# Shaping a minibinder against methyltransferase type 11

Target, methyltransferase type 11 from Tetraselmis sp. GSL018 (possibly a single domain): MLLANVTTEDICYDLGCNDGRYCICAAKEYGARAVGIEILPEAASKAQRAVMDEGVGHLVQILEGDLMETSVAEASVVFIYLLPRGMGEVAAKLERELQPGARVVTYLFSLPGHNPVKEIVVPVGRSSREESSFNKLRLYVMP

Starting minibinder, 64 residues: SEFERMRKKILRKLSKEIQEVISLIEEIGNDPKLSNDPKMQKVDDILVPILPILMGIFQIVANL

Backbone model:
């Protein structure tokens, strides 16, 4: 979240949000609104419970469904941890729907067809950044 | 210490392998000729589960 300079004015989308942890972090740490999209019903239910348990239900919405069928047009920040297979379609969706200047953050894998404006390495445990060089976040700004 | 030297060596070797697996998954996934080929889809299906296993081992060793 720090990489994208999230503020209370942002609306964050987490594509494939799983347990909802990034959405919860955005709400708790930054006061941002967040929407998590998750296709697996059990994961979406678990994420919804975690949102309620953390007391951020007024900021975080969990949507069960296919991210390709859900509008992301309102998002100012999008977080993506998805496999490269199919990412080309996601990238095209973001190009169609996001406003210019919207920020996209990827974990591990690049956003096809785009060059990051910033990369950081997040150390794993008690390892150095050099030892953890694979563990990358990439920041993109939509044209 | 000998332990710390070996731990760092293991971390460096694991990091290299993790990066190579990430690169292969990206190369297969980002090229439609490969991602649409059923034989390469089978390779991808084998590679993808390996990544969290290697990263998990890395995390365990990193925390020793």
């Amino acid at each position: 979240m720090l990489l994208a300079n999230v503020t209370t004015e942002d609306i964050c989308y987490d594509l494939g949000c799983n347990d909802g942890r990034y959405c919860i972090c955005a709400a708790k740490e930054y006061g941002a609104r967040a929407v998590g999209i998750e296709i697996l019903p059990e994961a979406a239910s678990k994420a919804q419970r975690a949102v309620m348990d953390e007391g951020v239900g007024h900021l975080v919405q969990i949507l069960e469904g296919d991210l390709m069928e859900t509008s992301v047009a309102e998002a100012s920040v999008v977080f993506i941890y998805l496999l490269p297979r199919g990412m080309g379609e996601v990238a095209a969706k973001l190009e169609r729907e996001l406003q210019p200047g919207a920020r996209v953050v990827t974990y591990l894998f690049s956003l096809p067809g785009h060059n990051p404006v910033k990369e950081i390495v997040v150390p794993v445990g008690r390892s150095s950044r050099e030892e953890s060089s694979f563990n990358k976040l990439r920041l993109y700004v939509m044209p | 210490s000998e332990f710390e030297r070996m731990r760092k060596k293991i971390l460096r070797k694991l990091s290299k392998e993790i990066q190579e697996v990430i690169s292969l998954i990206e190369e297969i996934g980002n090229d439609p000729k490969l991602s649409n080929d059923p034989k390469m889809q089978k390779v991808d299906d084998i590679l993808v589960p390996i990544l969290p296993i290697l990263m998990g081992i890395f995390q365990i060793v990193a925390n020793l």

The target site has a nonpolar surface made of L83, P84, L108, F109 and F134, with R85 and S110 nearby and a largely polar stretch running from V124 to S133. The starting binder meets it mainly with helices 1 and 3. All structures here are modeled, and every effect on binding is a prediction rather than a measurement.

Each step mutates the baseline, meaning the best design so far. Mutations are always in the binder.

## The nonpolar surface and its rim

What does L11M+I25L do? Binder L11 rests against target E131, and I25 against target P84 and F109. The pair is predicted to be neutral, so the starting design remains the baseline. L25 keeps the same partners, while M11 only grazes target S127 and E131. Binder L51 gains contact with F109, and binder R7 loses its hydrogen bond to the target R126 backbone. These small gains and losses may cancel.

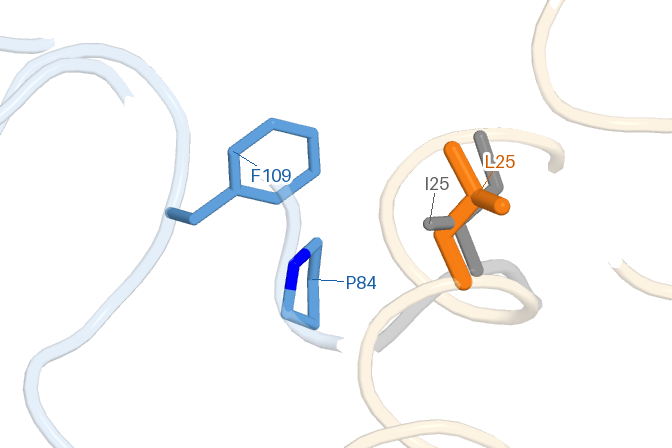
I25L beside target P84 and F109, with the old side chain in gray, the new one in orange and target residues in blue. Only one of the repeated predictions is pictured each time, with dashes for its possible hydrogen bonds; only those that persist from model to model count as bonds in the text.

How does S15Y+E26M fare? Binder S15 hydrogen-bonds to the target E131 backbone and touches F134, while binder E26 lies against target P84 and F109 and hydrogen-bonds to S110. The variant is expected to be a much weaker binder and is dropped. It has no reliable modeled placement. Tyrosine may crowd the target loop, and methionine cannot reproduce glutamate's hydrogen bonds.

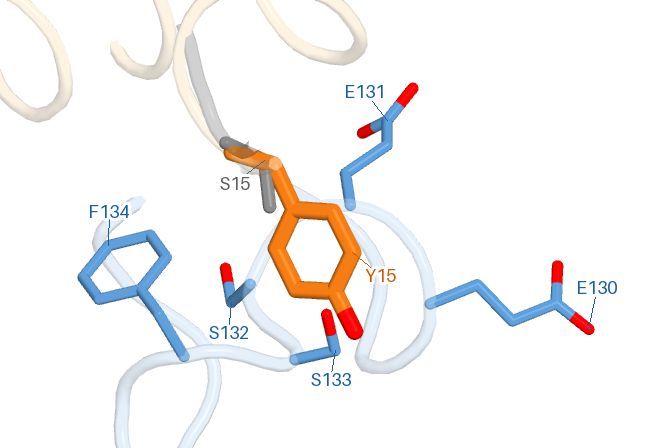
S15Y, overlaid on the baseline pose, with target E130 through F134.

What about I18Y+I25V? Binder I18 contacts target F134, and I25 covers target P84 and F109. This combination is predicted to be strongly deleterious, and the baseline stands. No dependable bound arrangement emerges, so either tyrosine's bulk or valine's shorter reach could be responsible.

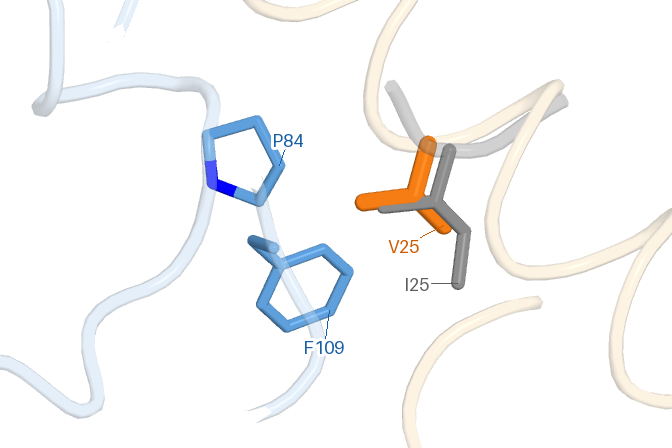
I25V with target P84 and F109.

What follows from R12H+S15P+A62R+N63W? Binder S15 and A62 hydrogen-bond to the target backbone at E131 and R126, respectively. Binder R12 only brushes E131, as N63 does target G125 and R126. A far weaker binder is expected, and none of the mutations is kept. The binding position becomes uncertain. Proline inside helix 1 is a plausible cause because it interrupts helical hydrogen bonding, but its effect is not isolated.

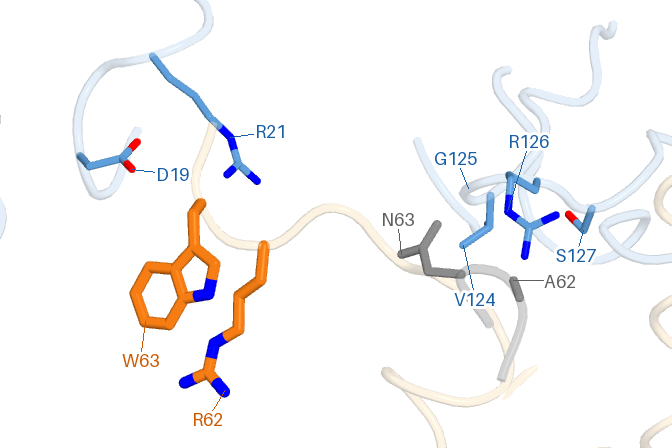
A62R+N63W, overlaid on the baseline pose, near target D19, R21 and V124 through S127.

Does side-chain branching matter in I18L+I22L? Both isoleucines touch target F134, and I22 also meets target F109. The change is predicted to be neutral and is not carried forward. The leucines retain those contacts, L22 adds target L108, and binder Q19 gains a hydrogen bond to target S133. This surface seems to accept either shape at the same size.

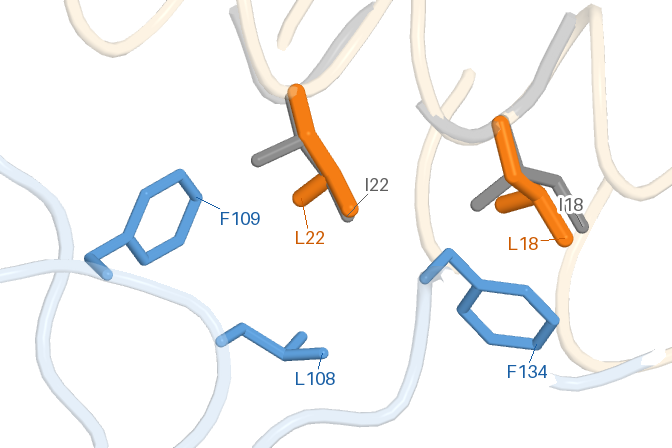
I18L+I22L against target L108, F109 and F134.

What happens with E26I+D45S? Binder E26 hydrogen-bonds to the side chain and backbone of target S110 and contacts P84 and F109, while binder D45 forms a salt bridge with target R85. The predicted effect is strongly deleterious, so both acids stay. I26 retains only F109, S45 has no lasting partner, and binder I25 loses F109. The lost polar interactions probably matter, though the two mutations cannot be weighed separately.

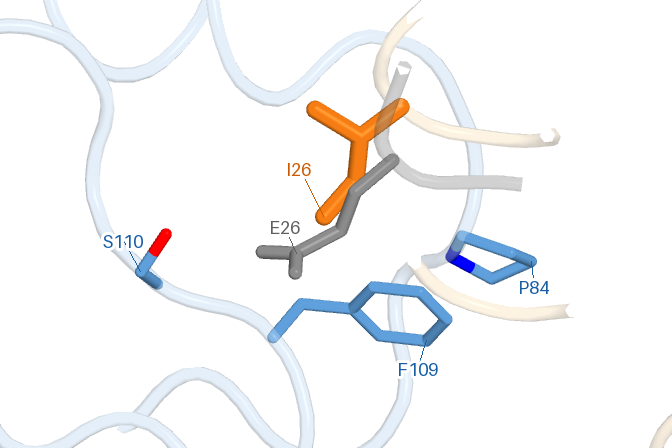
E26I with target P84, F109 and S110.

## The E130 to F134 stretch and neighboring F109

How does the design respond to S15K+Q19R+F58Y+N63S? Binder S15 bonds to the target E131 backbone, and F58 nestles among target V124, S127, E131, S132 and F134. Binder Q19 skims target S133 and F134, and N63 skims target G125 and R126. The result is expected to be a much weaker binder and is set aside.

K15 now hydrogen-bonds to the target E130 backbone, and Y58 to S127 and the E131 backbone, while R19 and S63 remain marginal. Binder E4 gains a salt bridge to R126, but binder R7 loses its bond there and L11 leaves E131. With gains as well as losses, the contacts do not readily explain so large a drop.

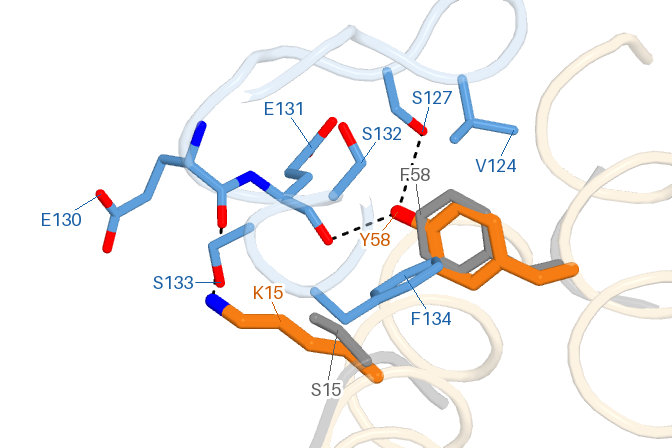
S15K+F58Y among target V124, S127 and E130 through F134.

What does S15N+I22L bring? Binder S15 contacts target E131 and F134, and I22 sits against target F109 and F134. This pair is predicted to be beneficial and becomes the baseline. N15 lies against target E131 and S132 and hydrogen-bonds to the S133 side chain and the backbone of S133 and F134. L22 contacts target L108 and F109, and binder Q19 bonds to S133.

Asparagine's amide can both donate and accept hydrogen bonds, which suits an exposed loop backbone. It is the likelier contributor, since I22L was earlier part of a neutral pair, but it is not tested alone.

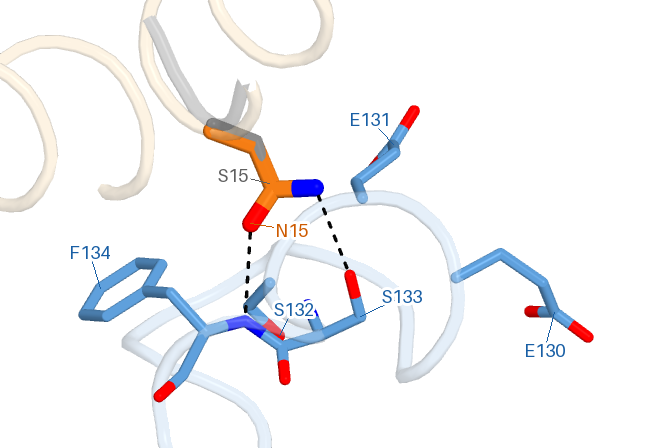
S15N beside target E130 through F134.

Where does L22I+I25M lead? Binder L22, which reverts to its starting residue, touches target L108 and F109, and I25 touches target P84 and F109. The variant is expected to be a stronger binder, making the baseline S15N+I25M relative to the start. I22 keeps F109 but gives up L108, and M25 has the same partners as before. Binder L51 now meets F109, and binder R7 settles against target R126. Flexible methionine may fit the proline and phenyl rings more closely, although the reversion could also contribute.

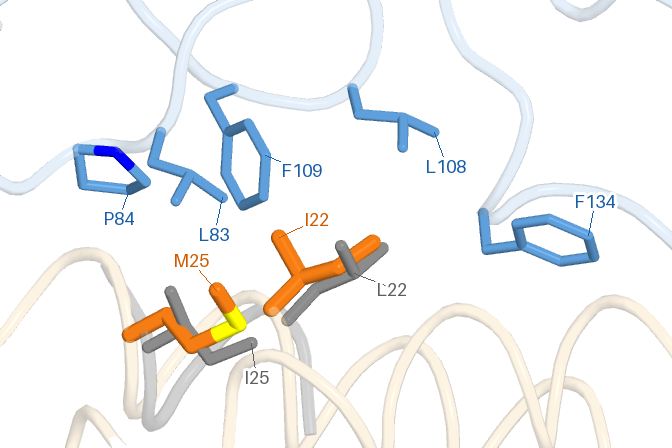
L22I+I25M with target L83, P84, L108, F109 and F134.

What is the effect of I22W+A62T? Binder I22 rests on target F109, and A62 makes a backbone-to-backbone hydrogen bond with target R126. Together the mutations are predicted to be strongly deleterious, and neither is retained. The binder cannot be placed with confidence. Tryptophan may be too large for a space that takes isoleucine or leucine, and beta-branched threonine may unsettle the end of helix 3.

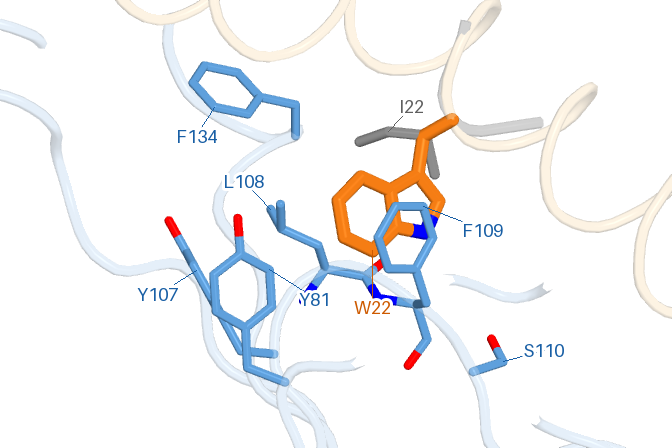
I22W, overlaid on the baseline pose, near target Y81, Y107 through S110 and F134.

How does N15T+A62N compare? Binder N15 hydrogen-bonds to target S133 and F134, and A62 to the target R126 backbone. This design is expected to be a far weaker binder, leaving the baseline unchanged. T15 still touches S133 and F134 but bonds to the target E131 backbone instead. N62 keeps a bond to R126 and adds one to the target V124 backbone, while binder R7 loses R126 and Q59 loses V124. Weakened anchoring in either region could account for the result.

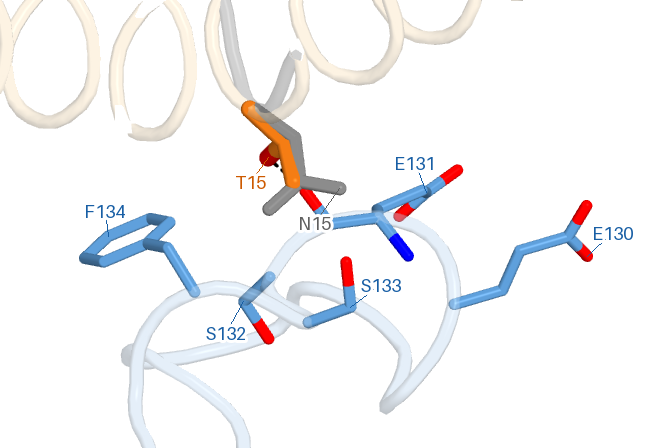
N15T with target E130 through F134.

What comes of L11K+L51D? Binder L11 leans on target E131, and L51, in helix 3, on target F109. The prediction is strongly deleterious, so both leucines remain. No trustworthy complex is modeled. Aspartate beside a phenyl ring would probably shed water without gaining a polar partner, though the lysine may share the blame.

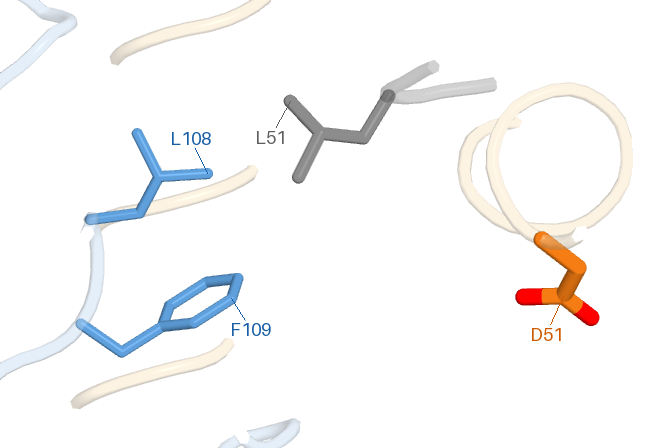
L51D, overlaid on the baseline pose, beside target L108 and F109.

And N15E+L64V? Binder N15 bonds to target S133 and F134, while the backbone of the terminal L64 bonds to target R126. A much weaker binder is expected, and the pair is discarded. E15 keeps the S133 bonds but loses the one to the F134 backbone. V64 merely grazes target R129, binder R7 lets go of R126, and binder F58 loses target S127. Glutamate's charge may sit poorly near target E130 and E131, and the release of R126 may add to the cost.

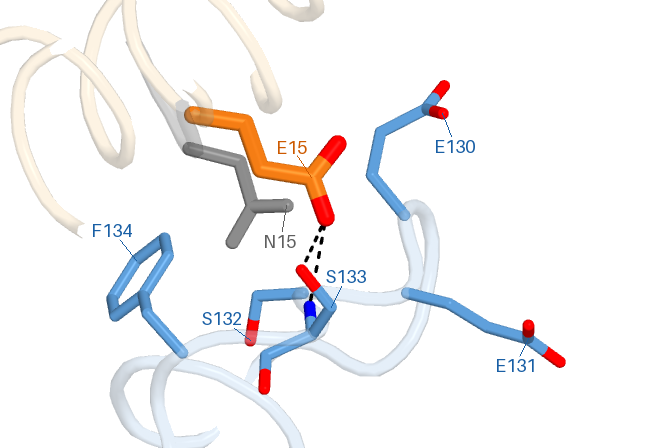
N15E beside target E130 through F134.

What does N15E+E26W give? Binder N15 engages target E131 through F134, and E26 bonds to target S110 while touching P84 and F109. This step is predicted to be strongly deleterious, and the baseline holds. There is no reliable pose to inspect. Both variants containing N15E fare badly, as do all those replacing E26, so either mutation could be the cause.

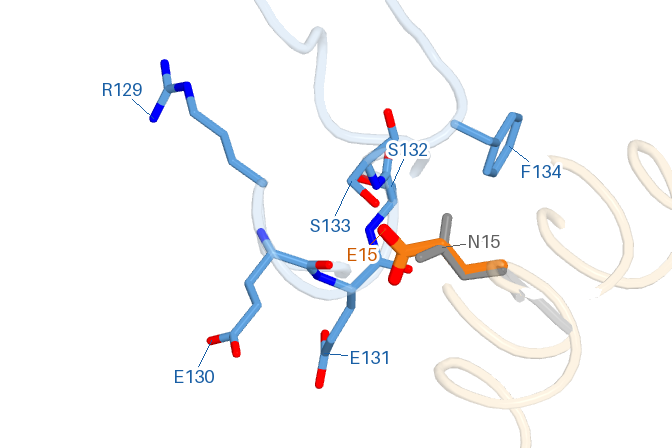
N15E, overlaid on the baseline pose, with target R129 through F134.

## Around P84, R85 and L108

What changes with M25I+M55I? Binder M25 covers target P84 and F109, and M55 spans target L108 and F134. The variant is expected to be a weaker binder, so the methionines stay. I25 keeps both partners, but I55 no longer reaches L108. Binder I22 gains F134, while binder R7 stops resting against target R126. Methionine's longer, unbranched chain may fill this surface better at one or both positions.

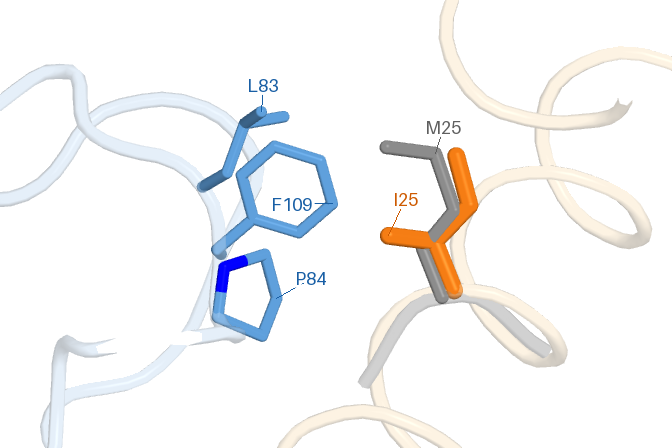
M25I with target L83, P84 and F109.

How does E2K+K8R+Q19N+S35N turn out? Binder E2 and S35 have no persistent target contact, K8 brushes target E131, and Q19 bonds to target S133 and touches F134. The set is predicted to be beneficial, and all of it enters the baseline.

N35, in helix 2, now lies against target R85 and hydrogen-bonds to its backbone. K2, R8 and N19 behave much like their predecessors, while binder L11 loses its packing against E131 and N15 its packing against F134. The new foothold on R85 is a plausible explanation. Added positive charge might also help near the target's glutamates, and no single mutation can take the credit.

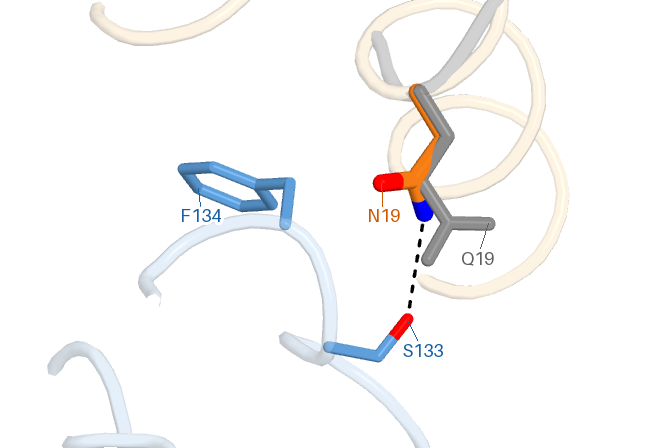
Q19N with target S133 and F134.

What results from L51F+Q59L? Binder L51 touches target F109, and Q59 touches target V124. The pair is predicted to be deleterious and is not adopted. F51 reaches target L108 as well as F109, but binder M55 loses L108, and L59 scarcely meets V124. Binder L11 regains target E131, and N15 adds a bond to the target E130 backbone. The larger ring may simply displace M55, while the looser contact at V124 may carry its own cost.

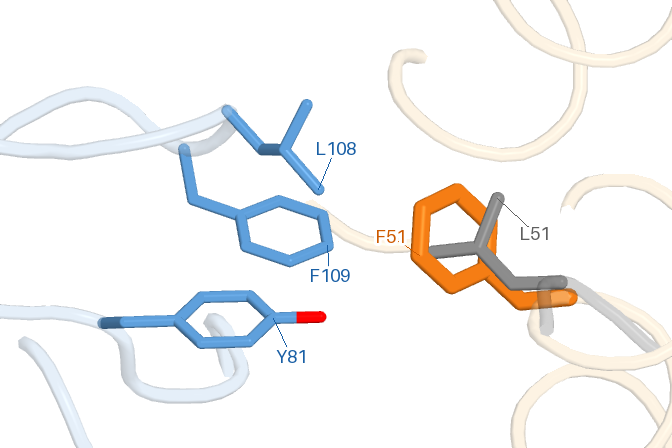
L51F near target Y81, L108 and F109.

## The whole interface

The best design overall carries E2K+K8R+S15N+Q19N+I25M+S35N. It is expected to be a much stronger binder than the start, and its interface is modeled with confidence.

Final sequence: SKFERMRRKILRKLNKEINEVISLMEEIGNDPKLNNDPKMQKVDDILVPILPILMGIFQIVANL

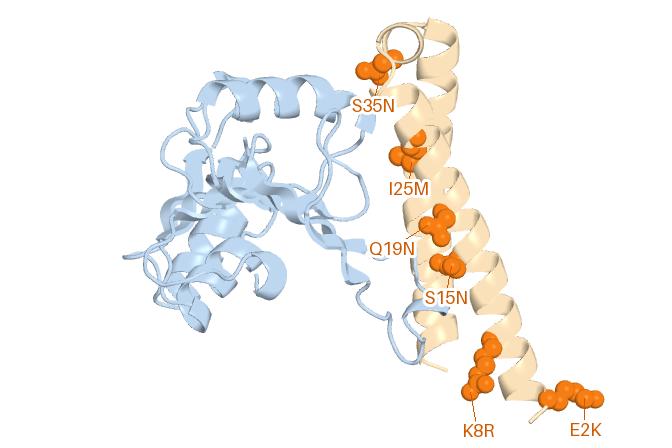
The final complex, with the target in pale blue, the binder in pale orange and side chains that differ from the start as orange spheres.

The predictions favor a nonpolar center of moderately sized side chains. Binder I18, I22, M25, V48, L51 and M55 cover target L83, P84, L108, F109 and F134, with binder F58 seated between target V124 and F134. Leucine appears tolerated at 18 and 22, and the favored designs have methionine at 25 and 55.

Around that center, they favor well-placed polar groups: asparagine at binder 15 and an amide at 19 for the target S133 loop, glutamate at 26 for target S110, and asparagine at 35 with aspartates at 44 and 45 for target R85. Binder R7 and the backbone at 62 and 64 hold target R126, and the final model adds salt bridges from binder E4 to R126 and binder R12 to target E131.

The predictions disfavor designs with large aromatics at binder 18, 22 or 51, an acid at 51, nonpolar replacements for E26, or tyrosine, proline, lysine, threonine or glutamate at 15. Variants altering positions 62 to 64 also fare poorly. Because the mutations always come in groups, each of these preferences is an inference, and a new contact is worth judging alongside whatever it displaces.